A binder to this site on PH0883, a SufBD family iron-sulfur cluster assembly protein from Pyrococcus horikoshii, faced a mixed chemical problem: covering helical methionines and alanines while accommodating the charged side chains around them.

Target sequence: MLLNGEDGSMTIKINHVKEYEALVEIYKKEGLDTSLFGNRIAAIIISGDKIIGLNSVPGVKIRGEEVENGVKADIEIADNVKLPFPIHLCTGYLRSEGYQKVIFNIKIGKNSIVKFTSHCIFPYAKDFSHEALTSIKVGENSWVSYEDEHIHGEGVRMISKTEIELNKNARYTGKFSLTKHRAKELKLEMIANLGERSVLELESKVKAVKDDSVEVREVAYLKGAYSRANLKSTVIAFDEARANVVNEAYGFGDYAKGHVECHEIVKGNADVQTVPLLRVKNDKAELTHEASIGRINEAQLMQLMAKGLTDEEATELIIRGLLGEY

Starting nanobody: EVQLVESGGGLVQPGGSLTLSCAASGFTFSSYALGWYRQAPGKKRELVAGITSGGTTVYMDSVKGRFTISRDNAKNSVYLQMNSLRAEDTAVYYCAAKLWFRPGWDYWGQGTLVTVSS

Modelled complex:
């Protein structure tokens, strides 16, 4: 089924009002921004294999197609568009088990400034597999930010692959966060191709606990002259969790500049590996990396608890101190 | 199955001393951090003293220099020596045990009352 939201009005299917309301309530409970469900927000709202909300605004065309086990969506931003509000991508699955595949194809025109807020909402999942394929093409001189925060139940197996293409002078800032809910099995891959004078900033933050397994791969191909990339990955791993993080940068363009940061915080018997792969293919390119590993100290934790903090408060304070965050 | 049993509480005059004991069973004592909590009526339960699995001690500010926590892994016991007792030390004292890297405390005793009054 092909759906089109070109008229700038939110279309909510009559038989999905309860599911739509359930997603709004989860946002409230989790402290996410419910204004993203407003009528003036360009949005696609997915539950299972159904599009339950679809809205376009001037300069933004969203087309969706319901397919077996999921949704395909095409999102097009015109040239010279500067949006005051984010484009909302909501991917929900409200049952305890199953499979979902979502495909987003996003094209941003020239001289445009847009923000995406993406949420995957799987609060009741106990045995659920999610596959996401995203293609983002950013036109010349455009600025894109893409923030992705997830709500997961205890049994999500997620594979997410994102390809980013930056044209001349384009800028992309991407943030992924899964720290308040169970990762369980998570495979993230982001691959970016940078044109002349383009800028990429990627930040991922993942917390792994119990027997969680996390794989993160972020790759920047600095093909254009004066292209710049900054890749930052933070992994917090507790218990017996396992995490593998690979950050790759390839310097092809004249005066390309890339930086890779990997930060690990370990508590208990968790096993975290981080691997920077830097290849300079042009003697005028510069690639650098930074890594840090911090372990939570038993005596320090107990000392903070003796000052009146709970175990959880003390742990959070130590983590923020190790990351330089407040 | 798992037990933490406190003893040694009672009535004492200001300036006096008491030793609290906690006998543990049902878990691998040497792998756990131990702590003494107290709770006065209408007040929050607070960690008075703690000792890591490796023997490092910590204290709340108001009891430093007056209280000493120790452990004897051979006897599966943890102790709190309380000296120079004050009226504000009046509370029910609880023994607690945790694996340090897990959230919260795994096991708690039933408590022993300490009353400091003239």
């Amino acid at each position: 089924m092909l759906l089109n939201g070109e008229d700038g009005s939110m279309t909510i299917k009559i038989n999905h009002v309860k599911e739509y309301e359930a997603l709004v309530e989860i946002y409230k409970k989790e402290g996410l921004d419910t204004s993203l469900f407003g009528n003036r927000i360009a949005a696609i709202i997915i539950s299972g294999d159904k599009i339950i909300g679809l809205n376009s605004v001037p300069g933004v065309k969203i087309r969706g197609e319901e397919v077996e086990n999921g949704v395909k969506a095409d999102i097009e931003i015109a040239d010279n568009v500067k949006l005051p509000f984010p484009i909302h991508l909501c991917t929900g699955y409200l049952r305890s088990e199953g499979y979902q595949k979502v495909i987003f194809n996003i094209k941003i025109g020239k001289n445009s400034i847009v923000k995406f807020t993406s949420h995957c909402i799987f609060p009741y999942a106990k045995d659920f597999s999610h596959e996401a394929l995203t293609s983002i093409k950013v036109g010349e001189n455009s600025w894109v930010s893409y923030e992705d925060e997830h709500i997961h139940g205890e049994g999500v197996r997620m594979i997410s692959k994102t390809e980013i293409e930056l044209n001349k002078n384009a800028r992309y800032t991407g943030k992924f966060s899964l720290t308040k809910h169970r990762a369980k099995e998570l495979k993230l891959e982001m691959i970016a191709n940078l044109g002349e004078r383009s800028v990429l900033e990627l930040e991922s933050k993942v917390k792994a606990v119990k027997d969680d397994s996390v794989e993160v791969r972020e790759v920047a191909y600095l093909k254009g002259a004066y292209s710049r990339a900054n890749l930052k990955s933070t992994v917090i791993a507790f218990d017996e969790a396992r995490a593998n993080v690979v950050n790759e940068a390839y310097g092809f363009g004249d005066y390309a500049k890339g930086h890779v940061e990997c930060h690990e915080i370990v508590k208990g018997n968790a096993d975290v590996q981080t691997v920077p792969l830097l290849r300079v293919k042009n003697d005028k390119a510069e690639l650098t990396h930074e890594a840090s590993i911090g372990r939570i100290n038993e005596a320090q934790l107990m000392q903070l608890m003796a000052k009146g903090l709970t175990d959880e408060e003390a742990t959070e304070l130590i983590i923020r101190g190790l990351l330089g965050e407040y | 199955e798992v037990q933490l049993v406190e003893s040694g509480g009672g009535l004492v005059q200001p300036g006096g001393s008491l030793t609290l004991s906690c006998a543990a069973s049902g878990f691998t004592f040497s792998s756990y951090a131990l702590g003494w909590y107290r709770q006065a009526p209408g007040k929050k339960r607070e960690l008075v003293a703690g000792i890591t699995s490796g023997g490092t001690t910590v204290y709340m500010d108001s009891v430093k220099g007056r209280f000493t926590i120790s452990r004897d892994n051979a006897k599966n016991s943890v102790y709190l020596q309380m000296n120079s007792l004050r009226a504000e030390d009046t509370a029910v004292y609880y023994c607690a045990a945790k694996l340090w890297f897990r959230p919260g405390w795994d096991y708690w005793g039933q408590g022993t009352l300490v009353t400091v009054s003239s």

All structures and binding effects were computed rather than measured, and may be mistaken. Numbering ran sequentially along each chain, without an antibody scheme.

Initially, binder Leu47, Val58 and Trp105 covered the target's Met302, Met305 and Ala306, while binder Lys98 paired with target Asp311. Each variant was compared with its parent, the best design up to that point.

When Ala33 to Leu in CDR1 and Ser53 to Val in CDR2 were put into the binder, predicted affinity fell. Ala33 had rested against target Met302, and Ser53 had hydrogen-bonded to target Glu298. The variant could not be placed reliably, so crowding and loss of the hydroxyl remained only possible explanations.

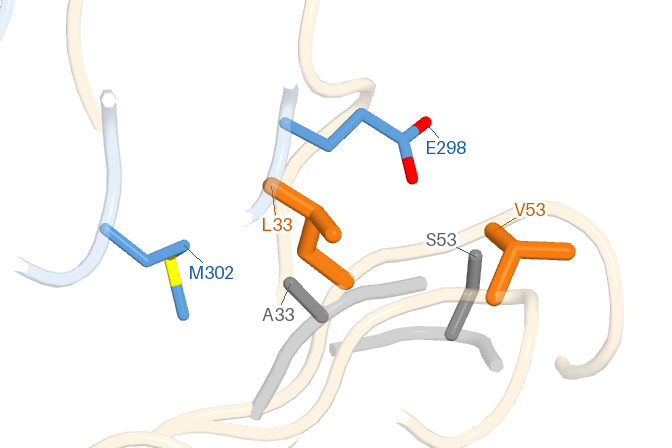
Ala33 to Leu and Ser53 to Val, with old side chains gray, new ones orange, and target Glu298 and Met302 blue. These views use one predicted model apiece and draw its polar contacts as dashes; the description keeps to bonds found in a majority of the models.

Tyr59 to Met in CDR2 with Trp100 to Leu in CDR3 amounted to a predicted setback. Tyr59 had only grazed target Ala306, whereas Trp100 had lain against target Lys267, Ile296 and Glu298. Leucine may have been too small to replace the indole, but no dependable binding geometry emerged to show this.

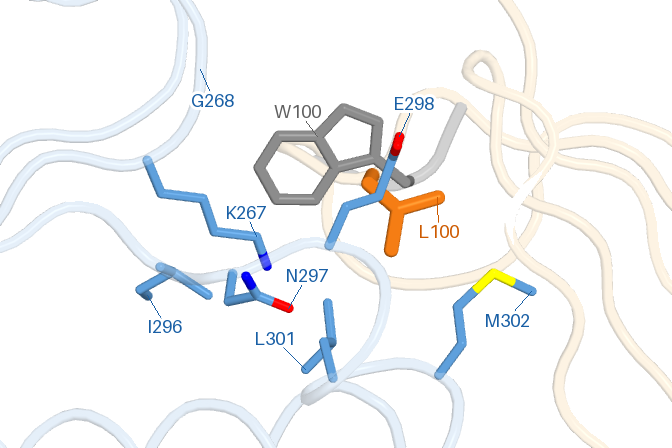
Trp100 to Leu, with target residues including Lys267, Ile296 and Glu298.

Modelled binding with Ala33 to Thr and, in CDR3, Phe101 to Tyr improved. Thr33 kept the contact with target Met302 and added a hydrogen bond to Glu298, while Tyr101 lay against target Lys267 and Gly268 as phenylalanine had. Each added a hydroxyl without sacrificing packing, which plausibly suited this partly polar surface. Both were carried forward.

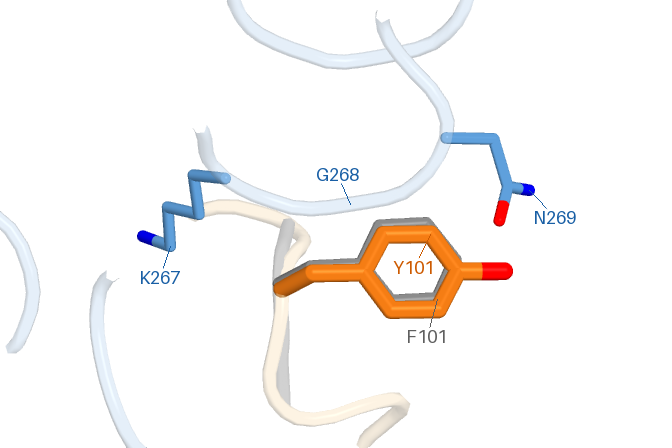
Phe101 to Tyr, with target Lys267, Gly268 and Asn269.

Against the new parent, the computed outcome for Thr33 to Ala with Tyr101 to His was a loss. Alanine gave up the hydrogen bond to target Glu298, and the smaller histidine ring left target Gly268 and merely brushed Lys267. Either change could have contributed.

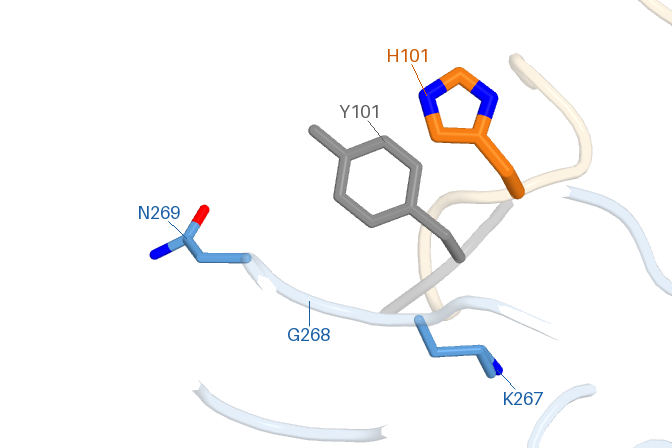
Tyr101 to His, with target Lys267, Gly268 and Asn269.

When Val58 to Met in CDR2 and Trp100 to Tyr were introduced, expected affinity dropped. Met58 retained target Met302 and Gln303 but exchanged Ala306 for Ala299. Tyr100 hydrogen-bonded to the target's Gly268 backbone and touched Glu298 and Leu301, yet lost Lys267 and Ile296. Binder Pro103 also left target Glu312. The new hydrogen bond apparently did not compensate for the altered packing.

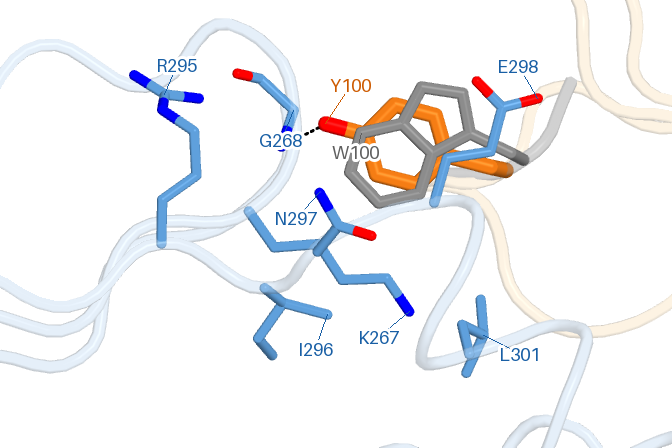
Trp100 to Tyr, with target residues including Gly268, Ile296, Glu298 and Leu301.

Thr33 to Ala with the framework substitution Lys64 to Glu was, by prediction, a neutral change, and the parent was kept. Ala33 still met target Met302 without bonding to Glu298, and position 64 had no lasting target contact in either form. This suggested that the threonine hydrogen bond mattered little, and that the earlier loss owed more to His101.

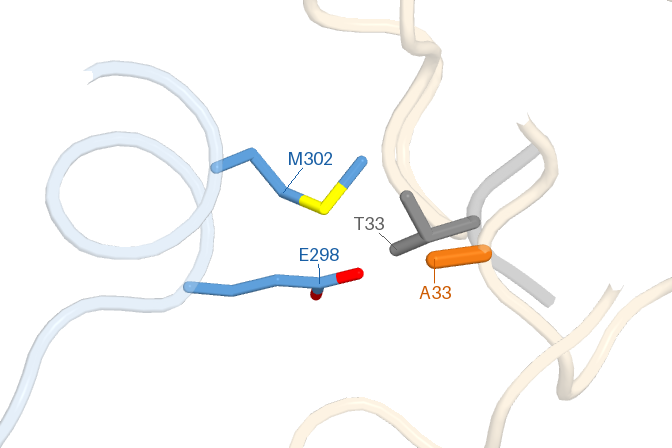
Thr33 to Ala, with target Glu298 and Met302.

Predicted binding with Leu99 to Ile in CDR3 improved, and this variant became the parent. Neither side chain steadily touched the target, but their neighbours gained contacts: binder Tyr101 reached target Asp239 and hydrogen-bonded to Glu240, with which binder Arg102 formed a salt bridge. Isoleucine branches closer to the backbone and may have favored a loop shape that presented these residues to the acidic patch.

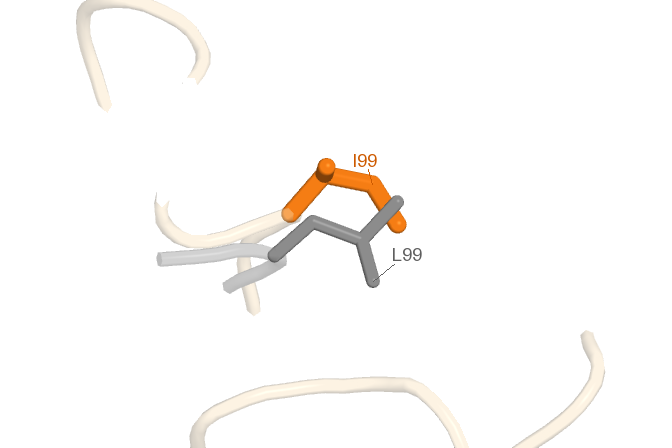
Leu99 to Ile, with no target residue near enough to draw.

Relative to that parent, the modelled outcome for Ser31 to Lys in CDR1 with Lys64 to Glu was essentially unchanged. Neither position engaged the target before or after. Binder Arg102 gained a salt bridge to target Asp239, perhaps offset as binder Val58 and Trp100 left target Ala306 and Asn297, respectively. The pair was not adopted.

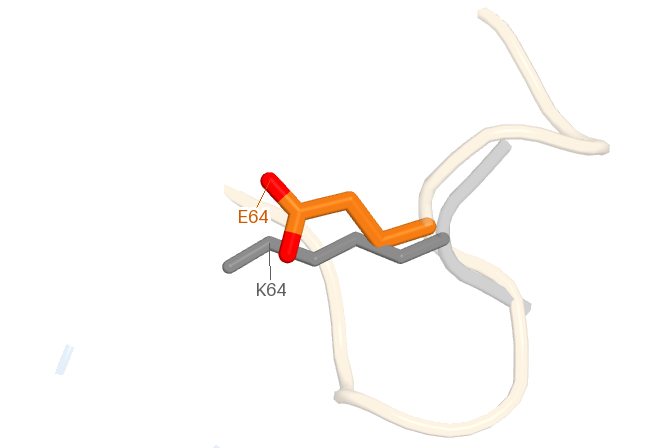
Lys64 to Glu, with no target residue within drawing range.

When Tyr101 to Gln and Pro103 to Arg were put into CDR3, predicted affinity fell sharply. Gln101 still touched target Lys267 and Gly268 but lost the Asp239 contact and the hydrogen bonds to Glu240, Asn269 and Lys267. Pro103 had skimmed target Asp311 and Glu312; arginine paired with Glu312 but approached the like-charged target Lys207. Elsewhere, losses including the salt bridge from binder Arg102 accompanied some gains in CDR2. Removal of the aromatic ring, charge repulsion and loss of proline's rigidity were all plausible causes.

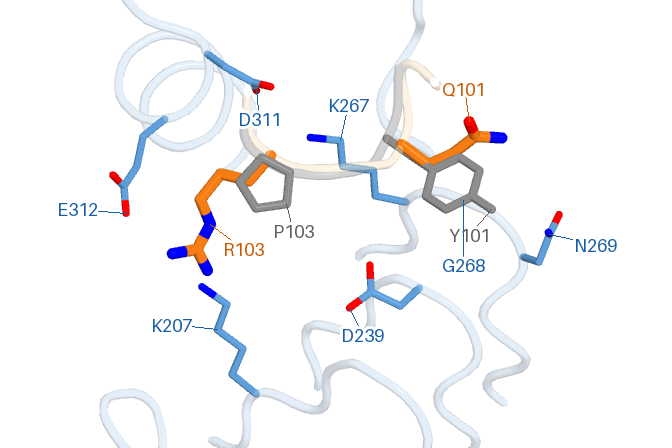
Tyr101 to Gln and Pro103 to Arg, with target residues including Lys207, Asp239, Lys267 and Glu312.

Gly104 to Asn in CDR3 was computed to be a neutral change and was not retained. Glycine's backbone had hydrogen-bonded to target Asp311, whereas asparagine made no persistent contact. Binder Trp100 also lost target Asn297, and binder Arg102 its bridge to Glu240. The contacts did not explain this tolerance.

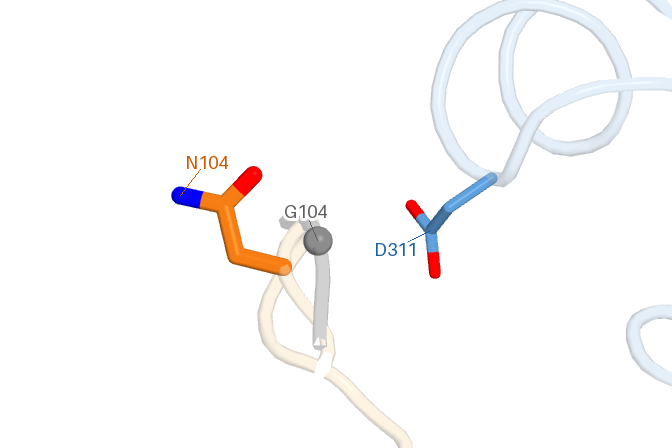
Gly104 to Asn, with target Asp311.

Modelled binding with Ser31 to Lys and Ser53 to Arg improved slightly, and both entered the parent. Ser53 had by then scarcely reached target Glu298; arginine lay along it, forming a salt bridge and a backbone hydrogen bond. Binder Thr52 and Thr56 also settled against target Ala299. Position 31 still made no steady contact, so charge pairing at 53 offered a plausible explanation, although it was not tested alone.

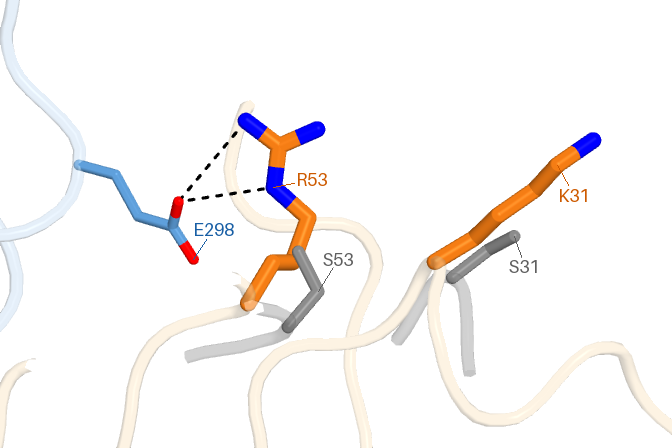
Ser53 to Arg and Ser31 to Lys, with target Glu298.

Compared with this parent, the predicted outcome for Thr33 to Tyr was a large loss. Tyrosine preserved the hydrogen bond to target Glu298 and the packing against Met302, and binder Trp100 even gained contacts. However, binder Thr52 lost target Glu298 and Ala299, and Arg53 lost its backbone hydrogen bond. The bulky ring probably displaced CDR2 from the helix.

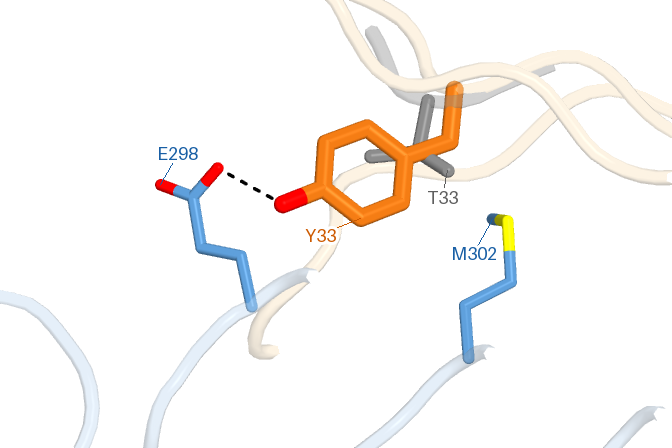
Thr33 to Tyr, with target Glu298 and Met302.

When Lys64 to Glu was introduced alone, expected affinity held, and the parent stood. Neither residue made a stable target contact, consistent with a charge reversal outside the interface.

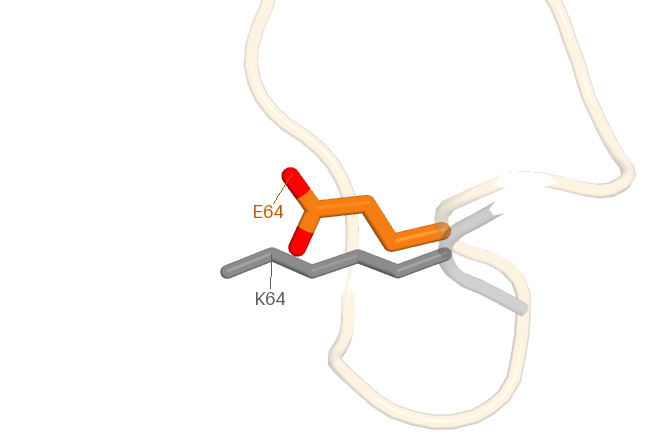
Lys64 to Glu, with no target residue close enough to show.

Lys64 to Glu with Ile99 to Leu represented a predicted setback. Neither position steadily touched the target, but binder Trp100 lost target Leu301 and binder Tyr101 lost its hydrogen bond to target Asn269. Because Glu64 alone had been neutral, the reversion at 99 was the likely cause, again suggesting an indirect effect on CDR3.

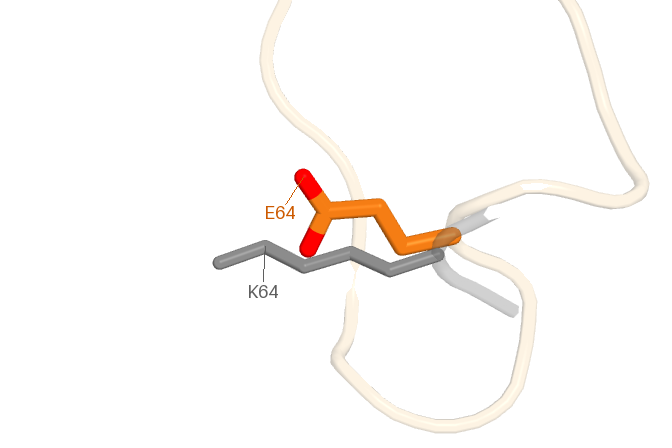
Lys64 to Glu, with the target too distant to be drawn.

The best design carried Ser31 to Lys, Ala33 to Thr, Ser53 to Arg, Leu99 to Ile and Phe101 to Tyr. It was predicted to bind far better than the starting nanobody, with moderate confidence in its modelled interface.

Final sequence: EVQLVESGGGLVQPGGSLTLSCAASGFTFSKYTLGWYRQAPGKKRELVAGITRGGTTVYMDSVKGRFTISRDNAKNSVYLQMNSLRAEDTAVYYCAAKIWYRPGWDYWGQGTLVTVSS

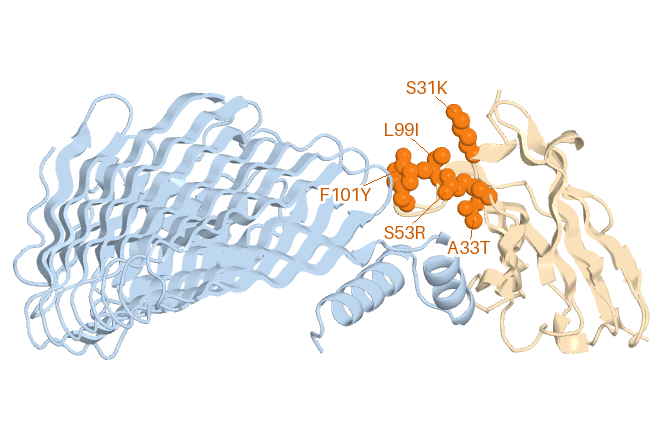
The whole final complex, with the target pale blue, the binder pale orange and side chains differing from the start as orange spheres.

Overall, the predictions favored a binder with aromatic side chains in CDR3: Trp100 spanning target Lys267 and Ile296 to Glu298, and Tyr101 combining packing with hydrogen bonds to target Glu240 and Asn269, apparently supported by Ile99. Around target Glu298, they favored a small binder residue at 33, threonine or alanine, and more tentatively a positive arginine at 53. Nonpolar Leu47, Val58 and Trp105 still covered the target's methionine-bearing helix, and Lys98 still paired with target Asp311, although none was tested individually. The changes to avoid were a bulky ring at 33, leucine at 99 and, on the evidence of paired substitutions, smaller side chains at 100 or 101 and a positive charge near target Lys207.